# Substitutions in a minibinder against a Klebsiella glycosyltransferase

Target, a Klebsiella glycosyltransferase (possibly a single domain of it): MHYHRFYFKQVLGDEMTTSTDIKSTPSLAIVVPCYNEQEAFPFCLEKLSNVLNSLIARNKINNNSYLLFVDDGSRDNTWAQIKDASTAYHYVRGIKLSR

Starting minibinder: MEIIVKRILEGDLFRVFSYKEGDGYQIVVAPKDIDIKTAVELAKEAGGYSDSEPTEENIDDIFNEIFSQFGISPSNVKKKKIKYKFKER

Backbone model:
Amino acid sequence: MHYHRFYFKQVLGDEMTTSTDIKSTPSLAIVVPCYNEQEAFPFCLEKLSNVLNSLIARNKINNNSYLLFVDDGSRDNTWAQIKDASTAYHYVRGIKLSR
Amino acid sequence: MEIIVKRILEGDLFRVFSYKEGDGYQIVVAPKDIDIKTAVELAKEAGGYSDSEPTEENIDDIFNEIFSQFGISPSNVKKKKIKYKFKER
């Protein structure tokens, strides 16, 4: 399977427009492909959240930055975990690829 | 519209790069098993552009933070300046 042939079934996440000054700080997207990762997802979410929030706190990236979890047809609870995270954290977004 | 990818920094497991589309910029971190074009297409679907052009220092800072948080030392880091031009599908 190749990512360039995917169809976006569902895109999750909040768009925040509360930042008033983004002039000198770039936006970062951390792309995380997932396939049957329900057991590892909580650990990955925690570690990557720490990366993102540390960089924001040090003014290295702006508040538009996010984690993008990409579910590549998981058959376990992975997509449900991504959905729950996207509602719990404003910086979490998800894409579910169509099989 | 043309998408230009540049300032690619590659480690053993992941890469950090920036892309430009029109006047918008974004930095992307992705595992090396995702090609750069696919990673850009995914990030575009999610949105989040900035008007600020990323610098090499911005890319270095992000790369180093990932190493710091995951407890791995930089090794075999390669810098390359590549321009990819492609159109949306």

Every structure and effect below was predicted by computer, and nothing was measured in the lab.

## 1. T38->L and F70->L

With T38->L and F70->L, the mutant was about as good a predicted binder as the starting design, which remained the template. In the binder's first helix, L38 packed against target F6, which threonine had only grazed. In the second helix, L70 kept the contact with target K47 but lost L48. A gain and a loss may have cancelled, or neither may have mattered much.

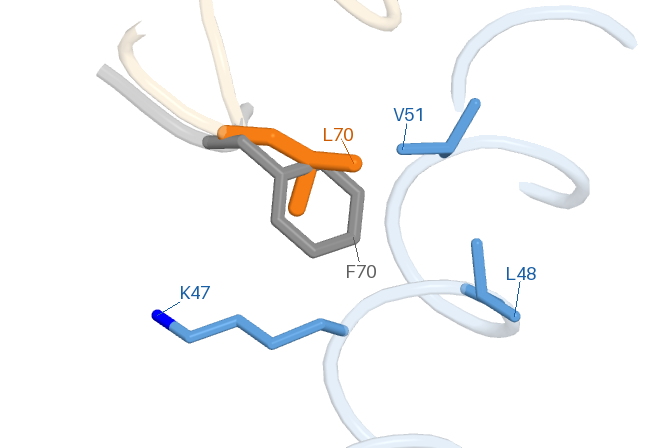
F70->L beside target K47, L48 and V51, with the old side chain in gray, the new one in orange and target residues in blue. Only one of the repeated predictions is pictured each time, with dashes for its possible hydrogen bonds; a bond that most other predictions lack is treated as absent in the text.

## 2. E45->L

E45->L left predicted binding essentially unchanged. In the first helix, the glutamate had rested against target F8 and I95. Leucine might have been expected to suit these nonpolar neighbors, but it held only I95, and the binder shifted on the target. The template kept E45.

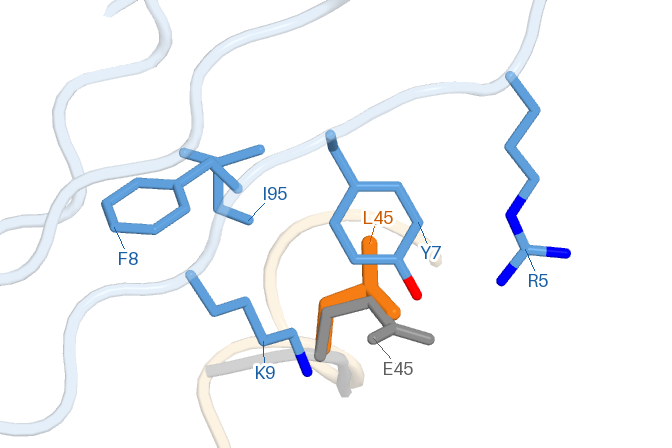
E45->L with target F8, I95 and nearby residues.

## 3. A43->G

A43->G gave a poorer predicted binder and was dropped. This first-helix position kept its backbone hydrogen bond to target Y66, and the only contact lost, between binder P54 and target P26, had also vanished harmlessly in mutant 1. The contacts therefore offered little explanation. Glycine may have loosened the helix or left a small cavity.

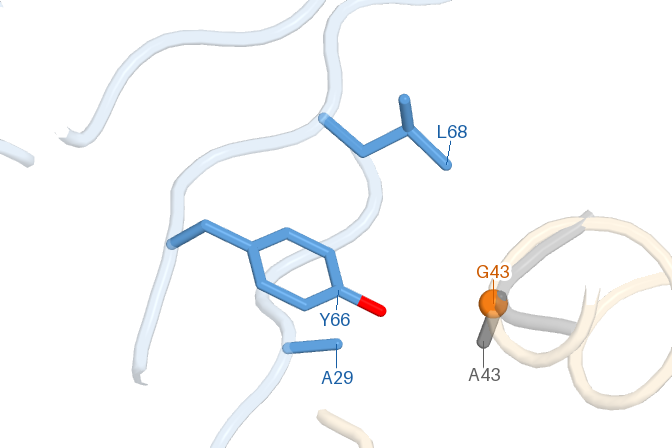
A43->G near target A29, Y66 and L68.

## 4. Q69->L

The Q69->L mutant was neither a better nor a poorer predicted binder. In the second helix, glutamine had made a backbone hydrogen bond with target K47 and touched N50 and V51, whereas leucine touched only V51. Binder D61, I62 and E65 each lost a contact too, suggesting some tolerance along this helix. The template was unchanged.

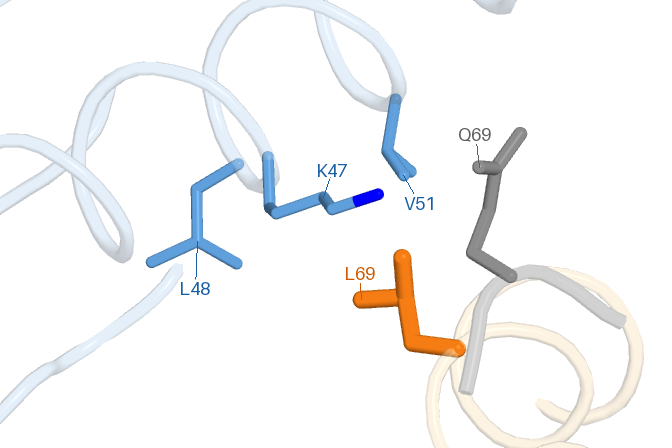
Q69->L alongside target K47, L48 and V51.

## 5. I34->F and E45->L

Pairing I34->F with E45->L produced a predicted binder on a par with the template, and neither was adopted. Loop residue 34 lay against target P33 as either isoleucine or phenylalanine, so the ring found no new partner. L45 again kept target I95 and lost F8.

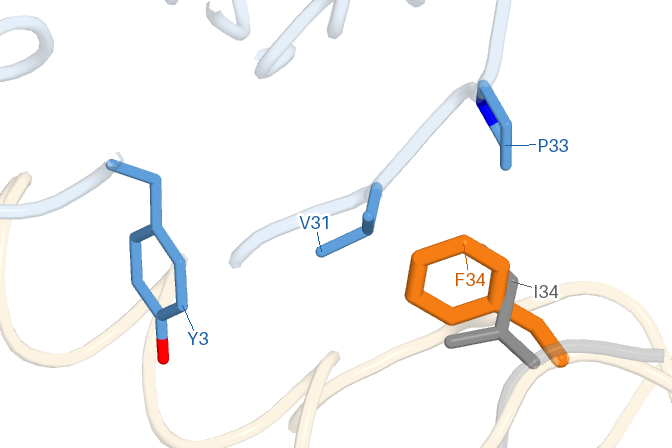
I34->F with target Y3, V31 and P33.

## 6. S50->T

S50->T made no real difference to predicted binding and was not kept. The loop serine had hydrogen-bonded to the backbone of target T25 and packed against P26. Threonine preserved only the packing, while binder S52 picked up a contact with target K23. The hydrogen bond appeared dispensable.

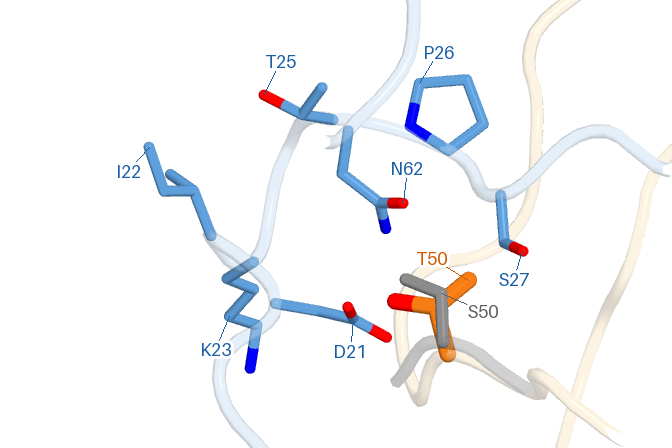
S50->T near target K23, T25 and P26.

## 7. I62->R

A far poorer predicted binder resulted from I62->R, which was discarded. From the second helix, isoleucine had nestled among target L28, L55 and I61. Arginine left this hydrophobic cluster for target P26, K60 and the backbone of N59. The binder shifted, and its G48, N58 and D61 lost contacts. A long, charged side chain was probably unable to replace that nonpolar anchor.

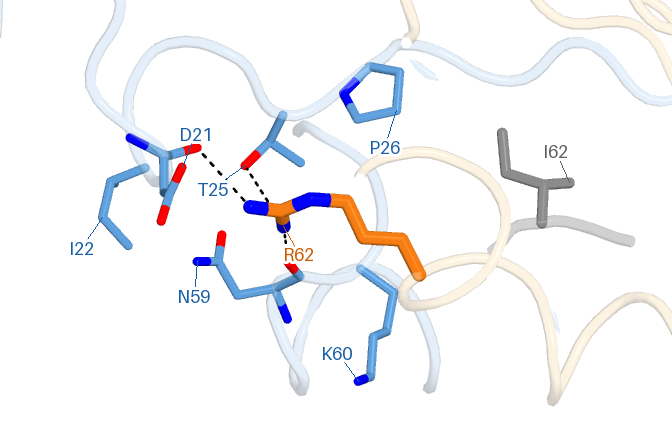
I62->R with target P26, N59 and K60.

## 8. E41->D

After E41->D, the mutant was a comparable predicted binder, and the template stood. The first-helix glutamate had only brushed target F6, and the shorter aspartate made no lasting contact. This position seemed to contribute little to the interface.

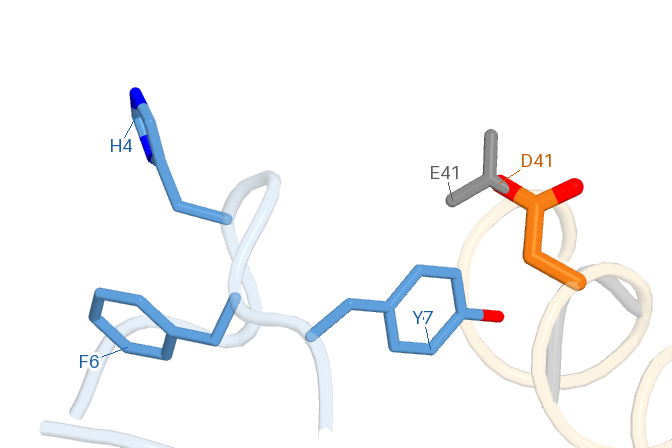
E41->D near target H4, F6 and Y7.

## 9. A43->R and G47->K

Together, A43->R and G47->K made a much poorer predicted binder and were rejected. Both original residues, in the first helix and the following loop, had hydrogen-bonded through their backbones to target Y66. R43 instead touched target V31, and K47 found no stable partner. The binder moved, losing hydrogen bonds from its Q26, A46 and G48 to target Y66, R93 and S27, respectively. Long side chains probably blocked a close backbone approach, though the blame could not be divided.

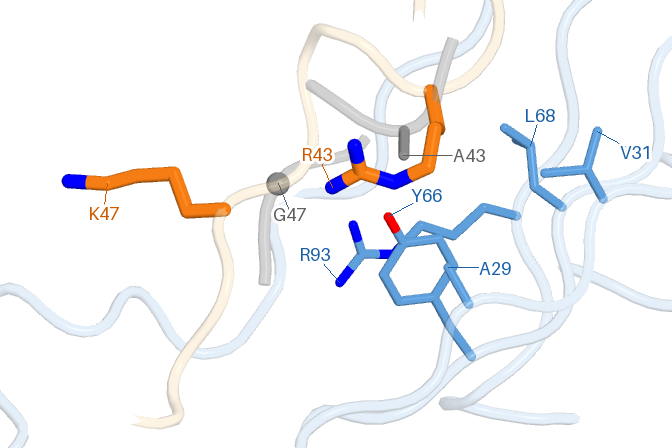
A43->R and G47->K with target V31, Y66, L68 and R93.

## 10. S50->I and R89->Q

The mutant carrying S50->I and R89->Q was a poorer predicted binder and was set aside. I50 lost both serine contacts, with target T25 and P26, and the terminal Q89 lost a faint one with target R5. As the binder shifted, its G47 and G48 gave up their backbone hydrogen bonds. Since threonine had been tolerated at 50, a larger, wholly nonpolar residue may have disturbed the loop, but the substitutions were not separated.

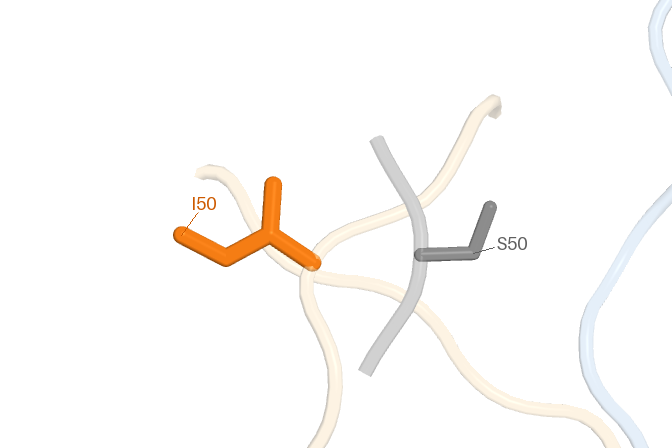
S50->I, with no target residue close enough to be drawn.

## 11. M1->P and L42->F

M1->P with L42->F yielded a better predicted binder, which became the template. Residue 1 had no persistent target contact in either form. In the first helix, L42 had touched target F8 and V70, while F42 reached Y3, V70, I95 and L97. The larger ring plausibly covered this hydrophobic surface more fully, although neither substitution was tested alone.

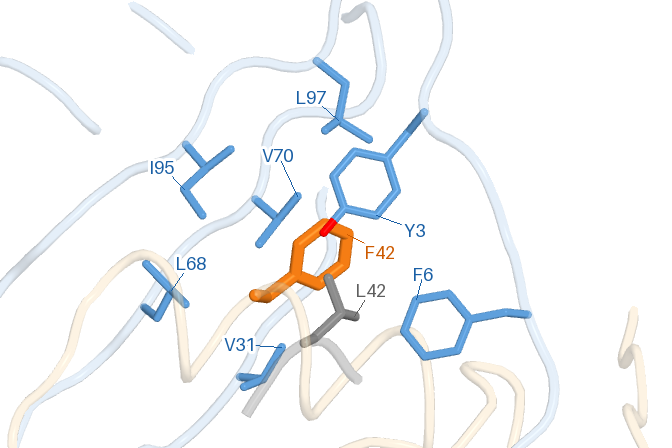
L42->F among target Y3, V70, I95 and L97.

## 12. G48->S

G48->S gave a predicted binder level with the new template and was not carried forward. The loop residue retained its backbone hydrogen bond to target S27 and added packing against Y66, while binder G47 lost its bond to that tyrosine. A small side chain apparently fitted, with no net benefit.

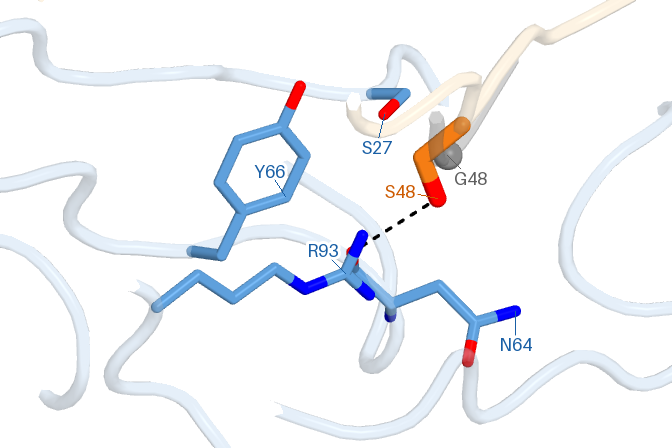
G48->S near target S27, Y66 and R93.

## 13. F42->E and P54->V

Combining F42->E and P54->V led to a poorer predicted binder, so the template was retained. The binder adopted a different pose, in which E42 kept target L97, lost Y3, V70 and I95, and lay against P33 and the like-charged D72. Loop residue 54 merely traded a faint contact with target P26 for one with L28. Lost hydrophobic packing and charge repulsion at 42 were the likelier causes, though not isolated.

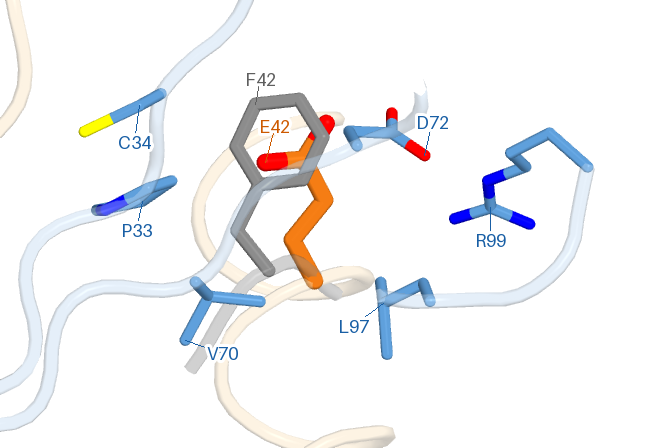
F42->E with target P33, V70, D72 and L97.

## 14. I3->L and A46->I

With I3->L and A46->I, the design was a poorer predicted binder, and both were dropped. In the first helix, I46 still touched target Y66 and L68, but packing against R93 replaced alanine's backbone hydrogen bond to it. The binder shifted, and first-strand residue 3, previously without a steady partner, met target V32, E37, A40 and C44. These extra contacts brought no overall gain. Crowding at 46 was one possible cause.

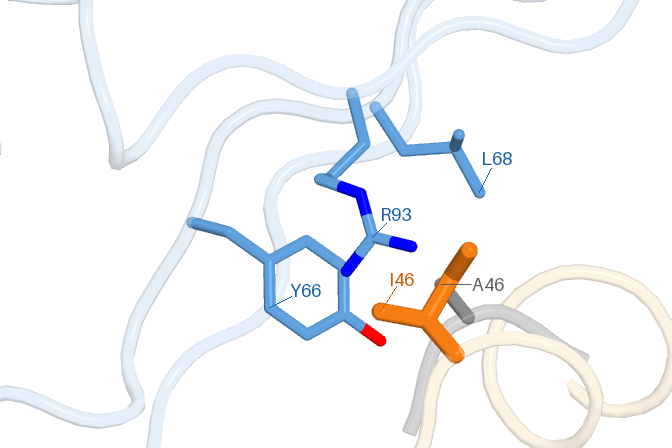
A46->I against target Y66, L68 and R93.

## 15. A43->R

On its own, A43->R made the template a poorer predicted binder and was not kept. Arginine lost the backbone hydrogen bond to target Y66 and only skimmed A29, Y66 and L68. Binder G48 also lost its bond to target S27. With glycine unfavorable as well, the site seemed to suit alanine, which is compact yet supports a helix.

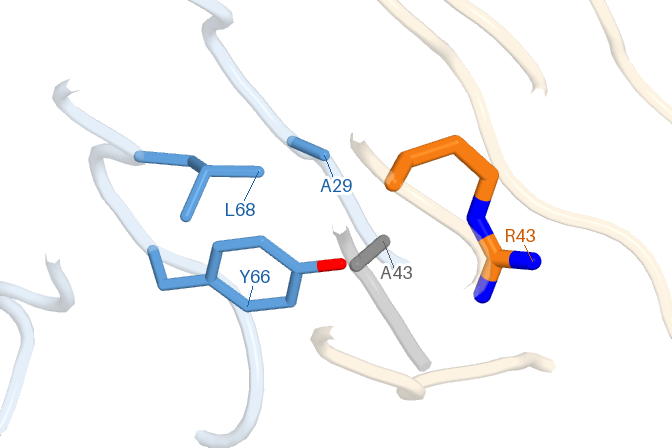
A43->R beside target A29, Y66 and L68.

## 16. I27->K

I27->K was a far poorer predicted binder and was rejected. In the third strand, lysine kept isoleucine's packing against target P26 and L28 and its backbone pairing with S27 and A29. However, the binder shifted, and its G47, G48 and S50 lost hydrogen bonds. Placing a charge among nonpolar neighbors was probably costly.

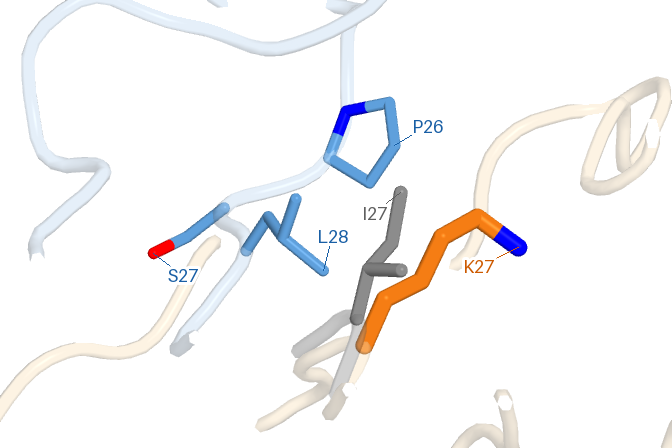
I27->K with target P26, S27 and L28.

## 17. I27->F

The I27->F mutant was also a much poorer predicted binder, leaving I27 in the template. Phenylalanine kept the same target partners, and only the bond from binder G48 to target S27 disappeared, so the contacts hardly explained so large a drop. Taken with lysine, the result suggested that hydrophobicity was not enough and that isoleucine's compact, branched shape mattered.

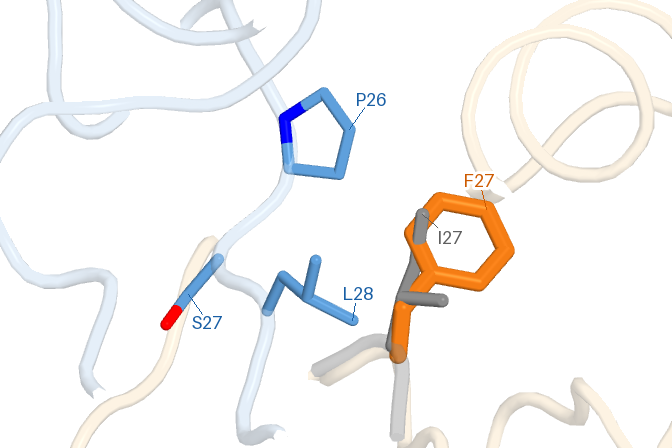
I27->F with target P26, S27 and L28.

## 18. V29->A

V29->A produced a better predicted binder and was adopted as the template. Like valine, alanine at this third-strand position paired its backbone with target A29 and V31 and packed against I30. The unchanged contacts did not account for the gain, though a smaller side chain may have let the strands settle together more easily.

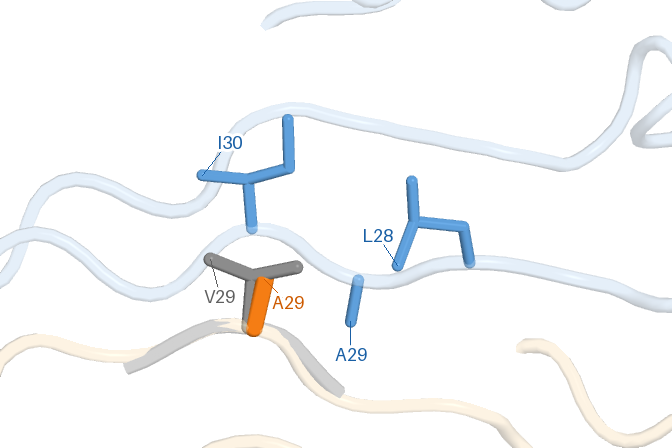
V29->A near target L28, A29 and I30.

## The resulting design

Mutant 18, carrying M1->P, V29->A and L42->F, was the best overall. It was a better predicted binder than the starting design, and its interface was modelled with confidence.

Final sequence: PEIIVKRILEGDLFRVFSYKEGDGYQIVAAPKDIDIKTAVEFAKEAGGYSDSEPTEENIDDIFNEIFSQFGISPSNVKKKKIKYKFKER

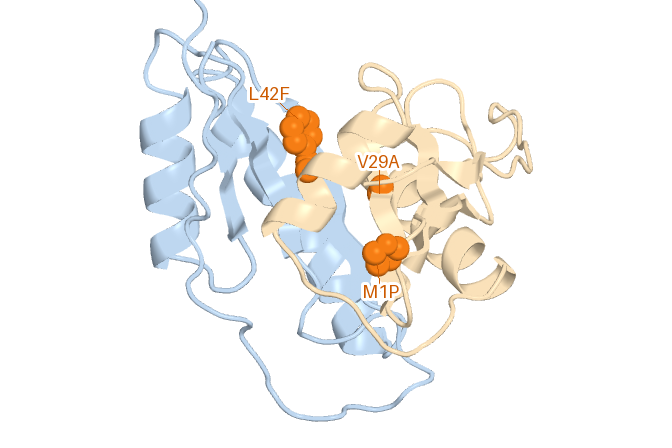
The final complex, with the target in pale blue, the binder in pale orange and side chains that differ from the start as orange spheres.

## What the predictions favored

The predictions favored a binder strand paired with the backbone of target S27, A29 and V31. On that strand, position 27 did best as isoleucine, with lysine and phenylalanine both strongly disfavored, and position 29 did better as alanine than as valine.

Two hydrophobic anchors appeared to support the strand. Binder I62 sat among target L28, L55 and I61, and binder F42 covered target F8, V31, V70, I95 and L97 in the final model. The evidence for F42 came only from double mutants.

Near target S27, Y66 and R93, the models favored small residues that allowed backbone hydrogen bonds: binder A43, A46, G47 and glycine or serine at 48. Serine or threonine suited position 50. Binder D61 and E65 formed salt bridges with target K60 and R58, but were never varied. The substitutions tried at 34, 38, 41, 45, 69 and 70 made little difference.

The predictions argued against charge at binder positions 27, 42 and 62, an aromatic ring at 27, glycine at 43, and bulky side chains at 43 and probably also at 46, 47 and 50.